The target is large ribosomal subunit protein uL29 from Planctomycetota.

Target sequence: MKIKEIRERQTEALKHELADCQKRLFELRTQAVTEKLEDPSRIRKTRKDIARIKTVLRQREMQQQPAGQPAPAENQKA

Starting minibinder sequence: SPAARLLRRIRRVAERIAREYPDKEDAIDRIVDAAEDEASELLREHPGVSDAATDRLHGALVQITVEVRRAN

This is the structural model for those sequences.
């Protein structure tokens, strides 16, 4: 999933997808340790998706003026 | 520490990609790919690294990516 596609989604949808990806990553890691994961690239791909989602969420948290939460009602700094 | 060296290398790679790819969205995707590839190699070389340590590295990767794109 590309970062542009992730940016098109709302913050609440991204939080839900992040949780799903983290659960999937845990399952893949468990398979790699206990049962043997045949395709280790699935772990890497899942981590990349998590990183992309977290990046967008982090940017929204830091900005919070364009489209995210309108929390800068008392934005004390520029 | 191996983690600190990884993070410094990731920052260097992220800065290079940000300069090479002026499209911010494309650069972020490329930075994420490169950072996760570097992290995966370190984790393979150190199989005793816990899931918690891996998650901390992942959080640091995200923060570096945001900082590099914000600065550029």
């Amino acid at each position: 999933m590309k970062i542009k596609e992730i940016r098109e989604r709302q913050t609440e949808a991204l939080k839900h997808e992040l949780a799903d990806c983290q659960k999937r990553l845990f399952e893949l890691r468990t398979q790699a340790v206990t049962e043997k994961l045949e395709d280790p690239s699935r772990i890497r791909k899942t981590r990349k998706d998590i990183a992309r989602i977290k990046t967008v969420l982090r940017q929204r948290e830091m900005q919070q003026q364009p489209a995210g939460q309108p929390a800068p009602a008392e934005n004390q700094k520029a | 520490s191996p983690a600190a060296r990884l993070l410094r290398r990731i920052r260097r790679v992220a800065e290079r990609i940000a300069r090479e790819y002026p499209d911010k969205e494309d650069a972020i995707d490329r930075i994420v790919d490169a950072a996760e590839d570097e992290a995966s190699e370190l984790l393979r070389e150190h199989p005793g690294v816990s899931d918690a340590a891996t998650d901390r590295l992942h959080g640091a990767l995200v923060q570096i990516t945001v900082e590099v794109r914000r600065a550029n």

Every structure and outcome described here is predicted by computation rather than measured.

## Binder position 70

How does the binder fare with glutamate in place of Arg70?

It scores about level with the starting design, which remains the current lead. Either side chain at this loop position rests against the target's Met62, so its charge seems to matter little. Elsewhere, binder Glu36 loses its salt bridge to target Arg47, at no evident net cost.

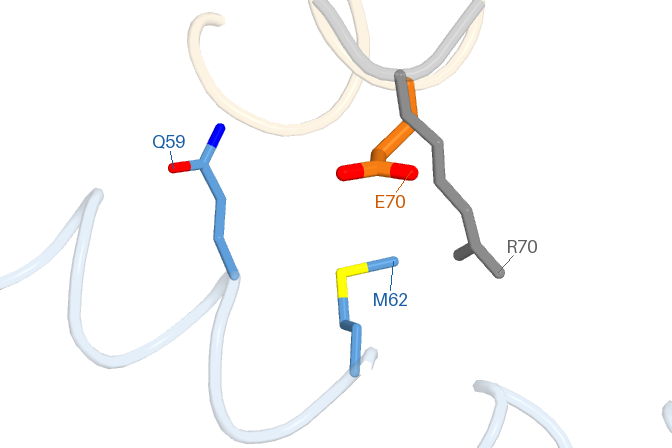
Glutamate (orange) in place of binder Arg70 (gray), with target Gln59 and Met62 (blue). Each close-up shows one of several predicted models, with close polar atoms joined by dashes; the discussion ignores those that don't recur across predictions.

## Binder position 33

What happens with lysine in place of Asp33?

The design scores far below the current lead. Asp33, on the binder's second helix, forms salt bridges with target Lys48 and Arg52. Lysine would bring a positive charge up to these positive side chains, and that repulsion probably explains why no reliable complex is predicted.

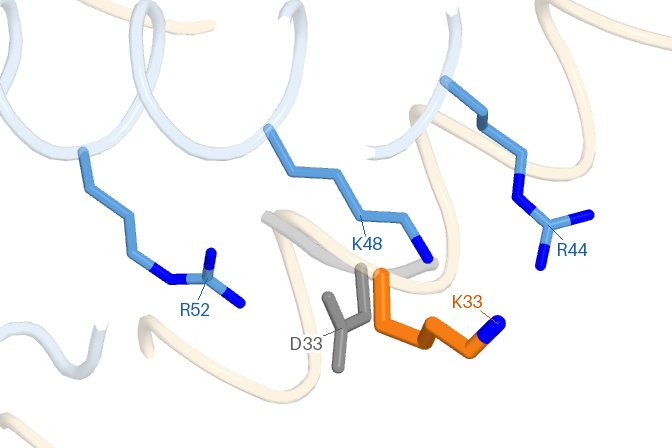
Lysine in place of binder Asp33, overlaid on the earlier pose with target Arg44, Lys48 and Arg52.

## Binder positions 36 and 54

What comes of lysine in place of Glu36 together with isoleucine in place of Thr54?

The pair scores far below the current lead, and the binder's placement becomes uncertain. Glu36, on the second helix, pairs with target Arg47 and lies against target Lys48, while Thr54, on the third, only grazes target Arg29 and Arg47. The charge reversal is a plausible cause, but neither substitution is tested alone.

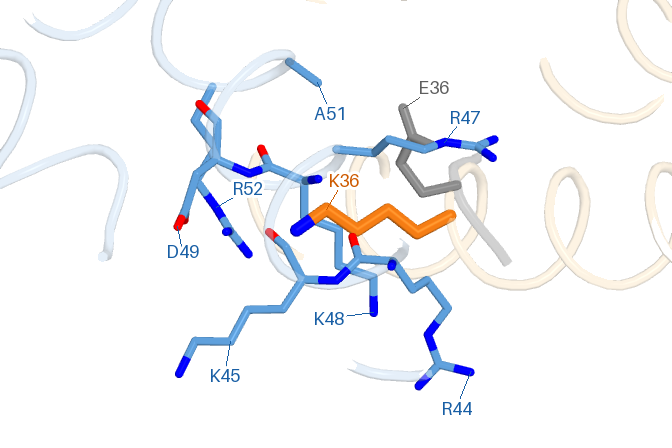
Lysine in place of binder Glu36, overlaid on the earlier pose with target Arg44, Lys45, Arg47, Lys48, Asp49, Ala51 and Arg52.

## Binder position 51

Where does a design with lysine in place of Asp51 stand?

It scores far below the current lead. Asp51 sits on the third helix against target Arg29, which also forms a salt bridge with binder Asp55. The variant gives no trustworthy pose to inspect, but lysine would be expected to repel an arginine that otherwise has acidic neighbors.

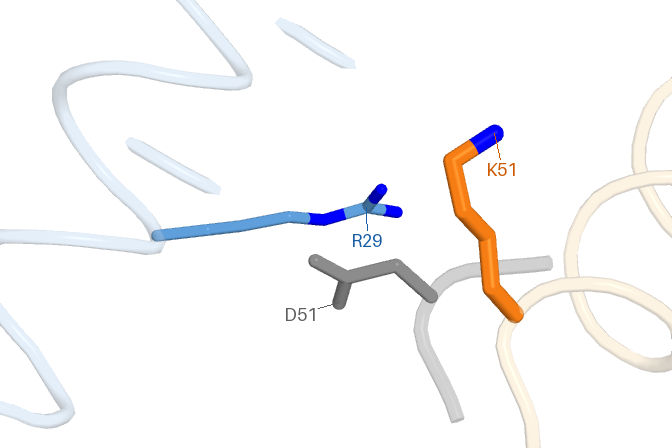
Lysine in place of binder Asp51, overlaid on the earlier pose with target Arg29.

## Binder positions 29 and 62

What about leucine in place of both Asp29 and Val62?

This design scores far below the current lead, with no dependable docking. On the second helix, Asp29 hydrogen-bonds to the backbone of target Ile3 and pairs with target Arg52, and leucine can do neither. On the third, Val62 fits against target Ala51 and Lys54, where a larger side chain might be crowded. Either substitution could be responsible.

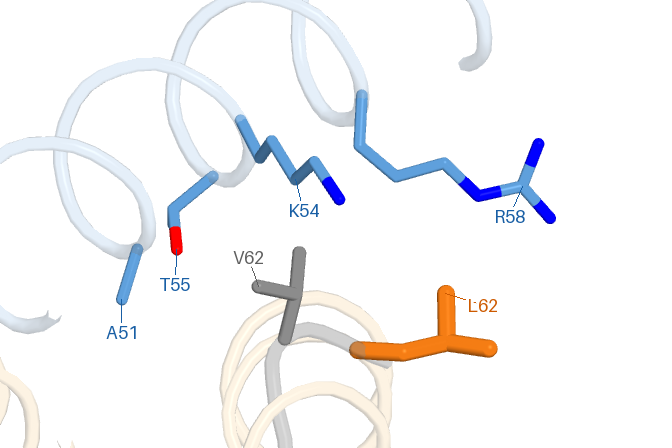
Leucine in place of binder Val62, overlaid on the earlier pose with target Ala51, Lys54, Thr55 and Arg58.

## Binder positions 29 and 33

How does lysine in place of Asp29 combine with leucine in place of Asp33?

Together they score far below the current lead. Both aspartates form salt bridges with target Arg52, and Asp33 also pairs with target Lys48. No clear binding arrangement emerges, plausibly because an acidic patch facing these basic residues has become positive and hydrophobic. Each substitution's share is unknown.

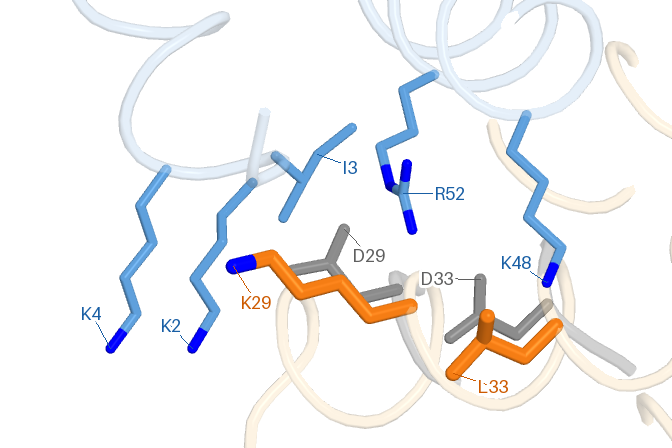
Lysine in place of binder Asp29 and leucine in place of Asp33, overlaid on the earlier pose with target Lys2, Ile3, Lys4, Lys48 and Arg52.

## Binder position 70 again

What does alanine in place of Arg70 do?

The design scores on a par with the current lead, which is kept. Arginine reaches target Met62, whereas the short alanine makes no lasting contact with the target. Taken with the glutamate result, this suggests that the loop's contact is dispensable.

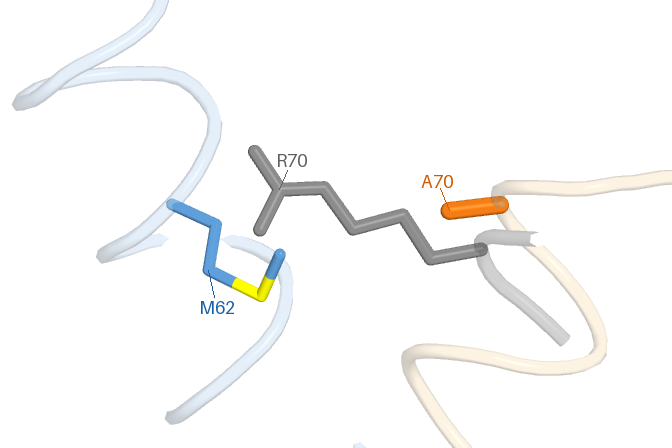
Alanine in place of binder Arg70, with target Met62.

## Binder positions 25 and 59

What follows from aspartate in place of both Glu25 and Gly59?

The design scores above the current lead and replaces it, so both substitutions carry forward. On the second helix, Asp25 keeps glutamate's contacts with target Ile3, Lys4 and Arg7, including the salt bridge to the arginine. On the third, Asp59 forms a salt bridge with target Lys54 where glycine has no consistent contact, although binder Glu36 loses its bridge to target Arg47. The new charge pair may explain the gain, as may replacing a flexible glycine within a helix, but the substitutions are not tested separately.

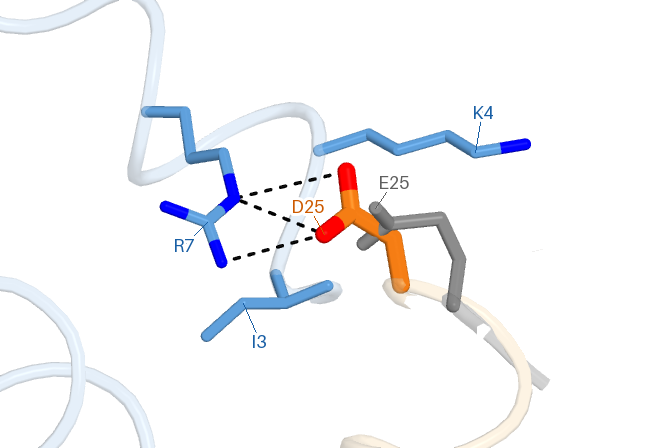
Aspartate in place of binder Glu25, with target Ile3, Lys4 and Arg7.

## Binder position 23

How does tryptophan in place of Asp23 compare?

It scores about the same as the current lead and is not adopted. Asp23, in a loop, forms a salt bridge with target Lys4, while tryptophan finds no regular partner. Binder Asp55 meanwhile gains a bridge to target Arg47, so the loop's interaction may be either minor or compensated.

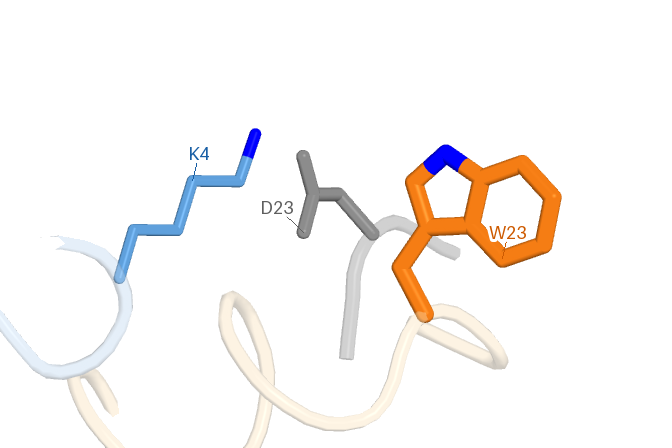
Tryptophan in place of binder Asp23, with target Lys4.

## Binder position 28

What is the effect of lysine in place of Ile28?

The variant scores far below the current lead. Ile28, on the second helix, makes a hydrophobic contact with target Ile3. With lysine the binder cannot be placed reliably, perhaps because a charge would be partly buried against that nonpolar side chain, on a target surface that is already positive.

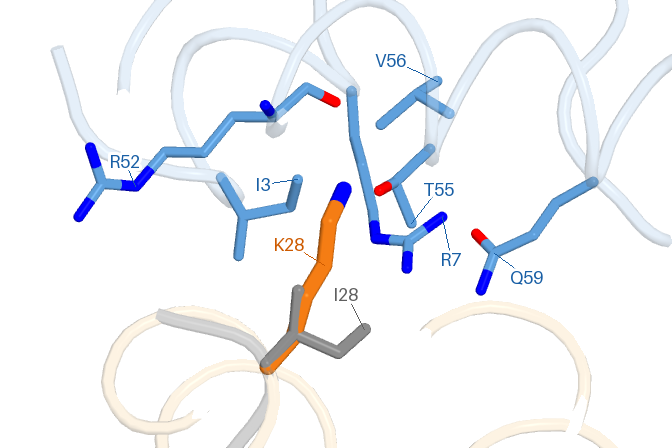
Lysine in place of binder Ile28, overlaid on the earlier pose with target Ile3, Arg7, Arg52, Thr55, Val56 and Gln59.

## Binder position 39

What happens with leucine in place of Ala39?

Scoring above the current lead, this design takes over, and Leu39 carries forward. Alanine, on the second helix, makes no sustained contact, but leucine reaches target Arg47. That arginine also regains its salt bridge with binder Glu36 and gains a hydrogen bond with binder Ser40. Leucine may support the arginine's hydrocarbon stem, holding its charged tip near these polar partners.

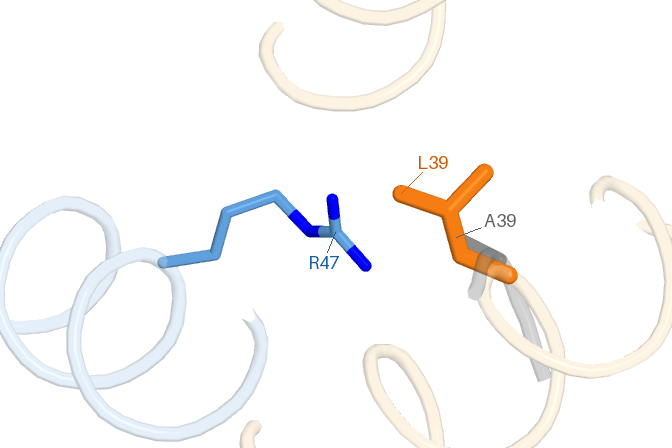
Leucine in place of binder Ala39, with target Arg47.

## Binder positions 36 and 55

How do tyrosine in place of Glu36 and tryptophan in place of Asp55 fare together?

They score below the current lead. Tyr36 lies against target Arg47, Lys48 and Ala51 but lacks glutamate's salt bridge to the arginine. Trp55, on the third helix, gives up the bridge to target Arg29 without finding another stable contact. Binder Leu39 and Ser40 also let go of target Arg47, and the serine leaves target Arg44. These losses seem to outweigh a new hydrogen bond from binder Thr65 to target Thr55, though neither substitution can be singled out.

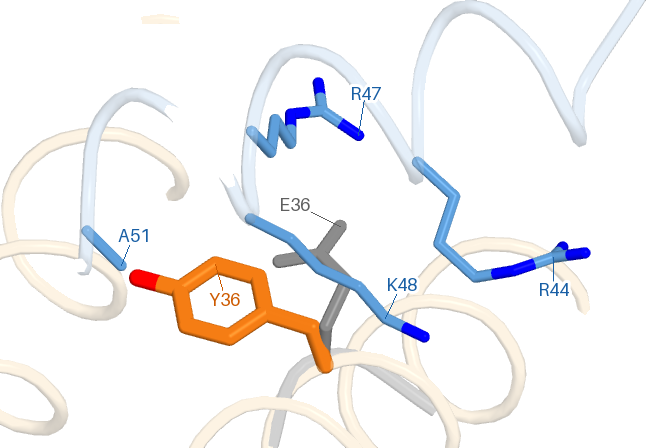
Tyrosine in place of binder Glu36, with target Arg44, Arg47, Lys48 and Ala51.

## Binder position 25

What about tryptophan in place of Asp25?

This design scores far below the current lead. Asp25 touches target Ile3 and forms a salt bridge with target Arg7, as glutamate does in the starting design. Tryptophan yields no convincing complex, which could reflect the missing charge, the bulk of its rings, or both.

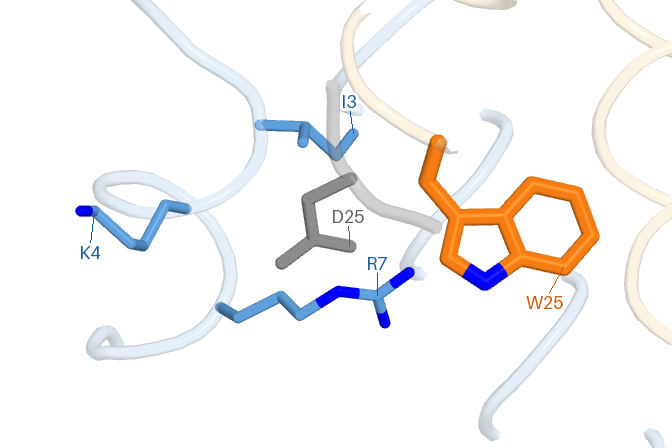
Tryptophan in place of binder Asp25, overlaid on the earlier pose with target Ile3, Lys4 and Arg7.

## Binder position 66

Where does tyrosine in place of Val66 leave the design?

It scores roughly even with the current lead, so valine stays. From the third helix, valine contacts target Thr55, Arg58 and Met62. Tyrosine keeps the arginine and methionine contacts and trades the threonine for target Gln59. This edge of the interface appears to have room for a ring without rewarding it.

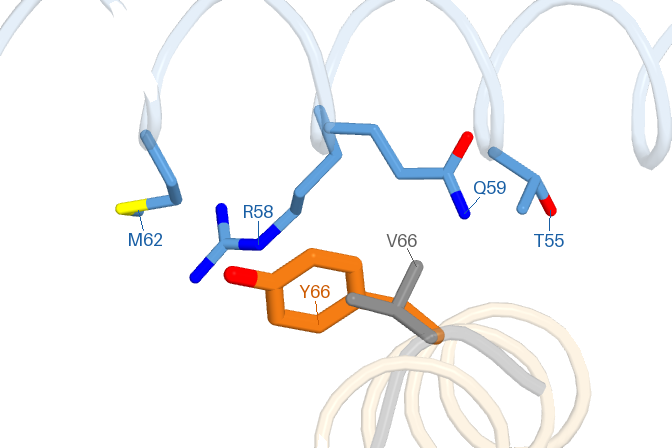
Tyrosine in place of binder Val66, with target Thr55, Arg58, Gln59 and Met62.

## Binder position 29

What does tyrosine in place of Asp29 do?

The result scores far below the current lead, and its pose is unresolved. Asp29 nestles among target Lys2, Ile3 and Arg52, hydrogen-bonding to the isoleucine's backbone and pairing with the arginine. A large neutral ring is unlikely to do both jobs. A need for a small acid here would also fit the earlier paired designs with leucine or lysine at this position.

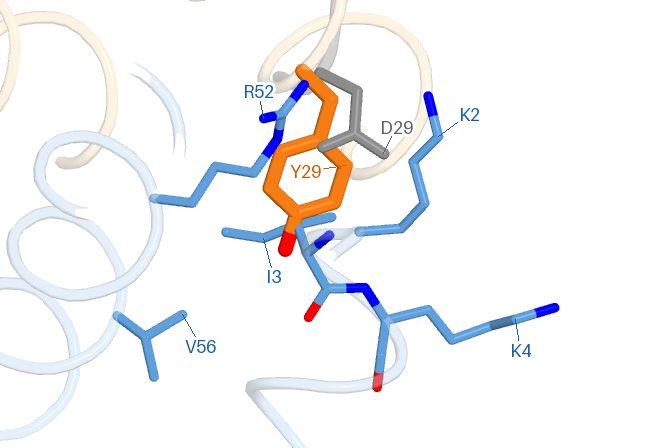
Tyrosine in place of binder Asp29, overlaid on the earlier pose with target Lys2, Ile3, Lys4, Arg52 and Val56.

## Binder position 33 again

How does glutamine in place of Asp33 compare?

It scores far below the current lead. Aspartate's salt bridges to target Lys48 and Arg52 give way to a hydrogen bond with the lysine. Binder Val32, Asp37 and Ser40 also lose interactions with target Arg52, Lys48 and Arg44, respectively, while binder Thr65 and Arg69 gain contacts with target Thr55 and Gln59. Since even a neutral polar side chain falls so short, the negative charge itself probably matters.

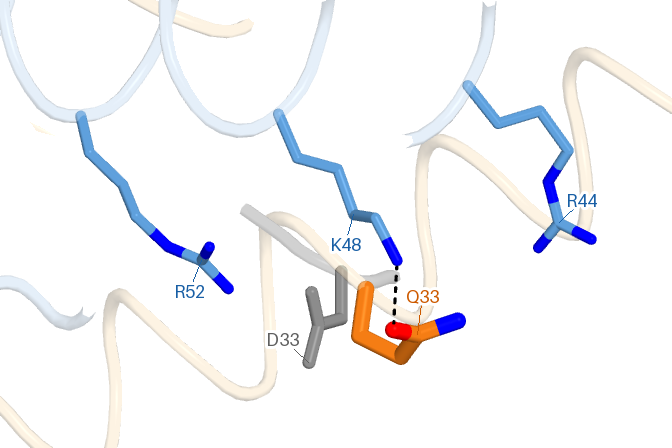
Glutamine in place of binder Asp33, with target Arg44, Lys48 and Arg52.

## Binder position 61

What comes of tyrosine in place of Leu61?

The design scores above the current lead and succeeds it, carrying Tyr61 forward. Leucine, on the third helix, has no persistent target contact, whereas tyrosine settles against target Ala51, whose small side chain plausibly leaves space for a ring. Binder Thr65 gains a hydrogen bond to target Thr55. The added contacts appear to outweigh the loss of binder Asp37's salt bridge to target Lys48 and binder Ser40's hydrogen bond to target Arg47.

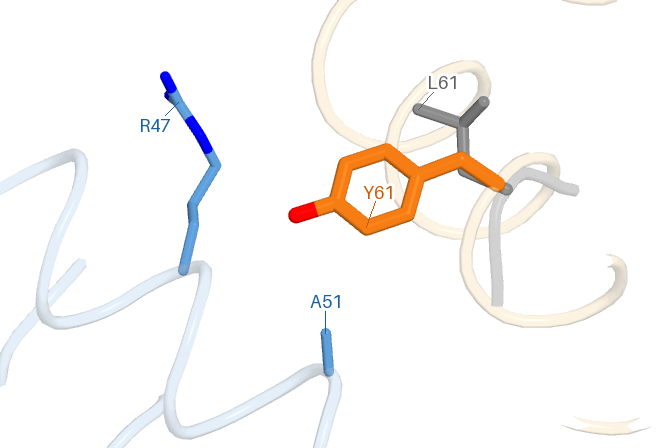
Tyrosine in place of binder Leu61, with target Arg47 and Ala51.

## Binder position 39 again

What is the effect of arginine in place of Leu39?

This variant scores far below the current lead. The new arginine lies against target Arg47, as leucine does, but brings like charges close together, and repulsion is the likely penalty. Farther away, binder Asp59 loses a salt bridge to target Arg58, and binder Thr65 loses its hydrogen bond to target Thr55.

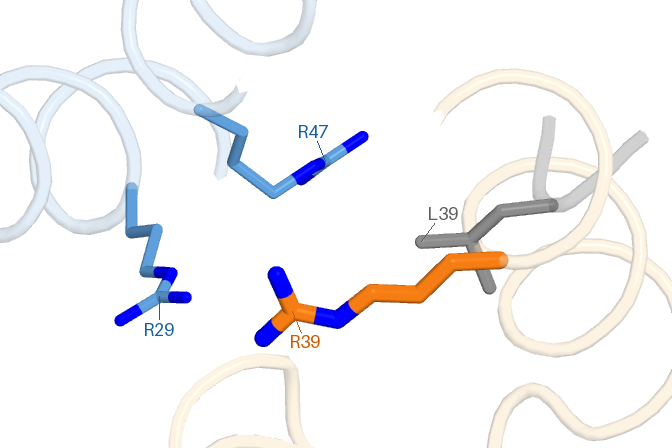
Arginine in place of binder Leu39, with target Arg29 and Arg47.

## Binder positions 25 and 36

How does serine in place of Asp25 combine with proline in place of Glu36?

The combination scores far below the current lead and has no well-defined position on the target. It removes the acids that pair with target Arg7 and Arg47. Proline, lacking a backbone amide hydrogen, may also distort the second helix. These possible causes cannot be separated here.

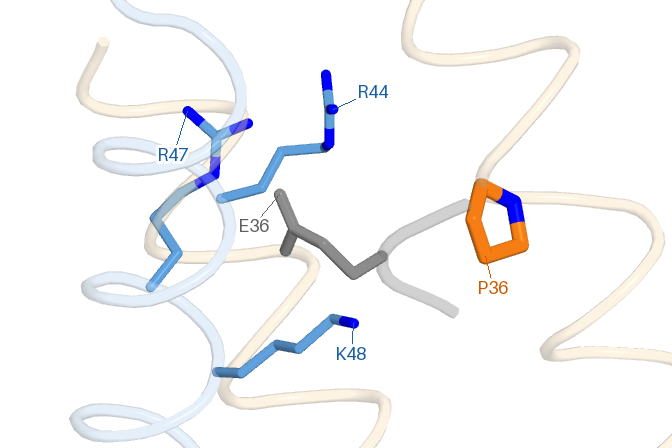
Proline in place of binder Glu36, overlaid on the earlier pose with target Arg44, Arg47 and Lys48.

## The best design

Which design comes out on top?

It is the one with aspartate in place of both Glu25 and Gly59, leucine in place of Ala39 and tyrosine in place of Leu61. It scores far above the starting design, and its interface is predicted with confidence.

Final sequence: SPAARLLRRIRRVAERIAREYPDKDDAIDRIVDAAEDELSELLREHPGVSDAATDRLHDAYVQITVEVRRAN

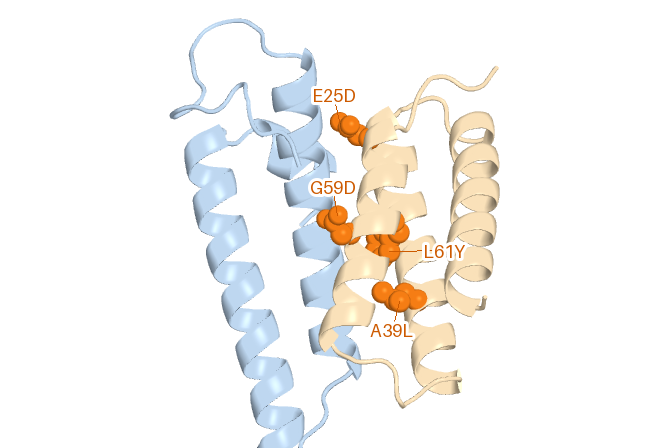
The whole final complex, with the target in pale blue, the binder in pale orange and the side chains that differ from the start as orange spheres.

## What the target wants

What do the predictions favor in a binder to uL29?

They favor acidic side chains along the binder's second and third helices, facing the target's lysines and arginines. Single substitutions give the clearest support for binder Asp25 at target Arg7, binder Asp29 at the backbone of target Ile3, binder Asp33 at target Lys48 and Arg52, and binder Asp51 at target Arg29. Binder Glu36, Asp55 and Asp59 extend the pattern to target Arg47, Arg29 and Lys54, respectively, though they are changed only alongside other positions.

Among the acids, the predictions favor nonpolar contact: binder Ile28 on target Ile3, binder Leu39 along target Arg47, and binder Tyr61 joining Val32, His58 and Val62 around target Ala51. Binder positions 23, 66 and 70 tolerate the substitutions tried without benefiting from them.

The predictions argue against positive charge at binder positions 28, 33, 39 and 51, large aromatic rings at 25 and 29, and even neutral glutamine at 33. The designs they prefer keep the acids and add contacts from helix positions that otherwise fail to engage the target.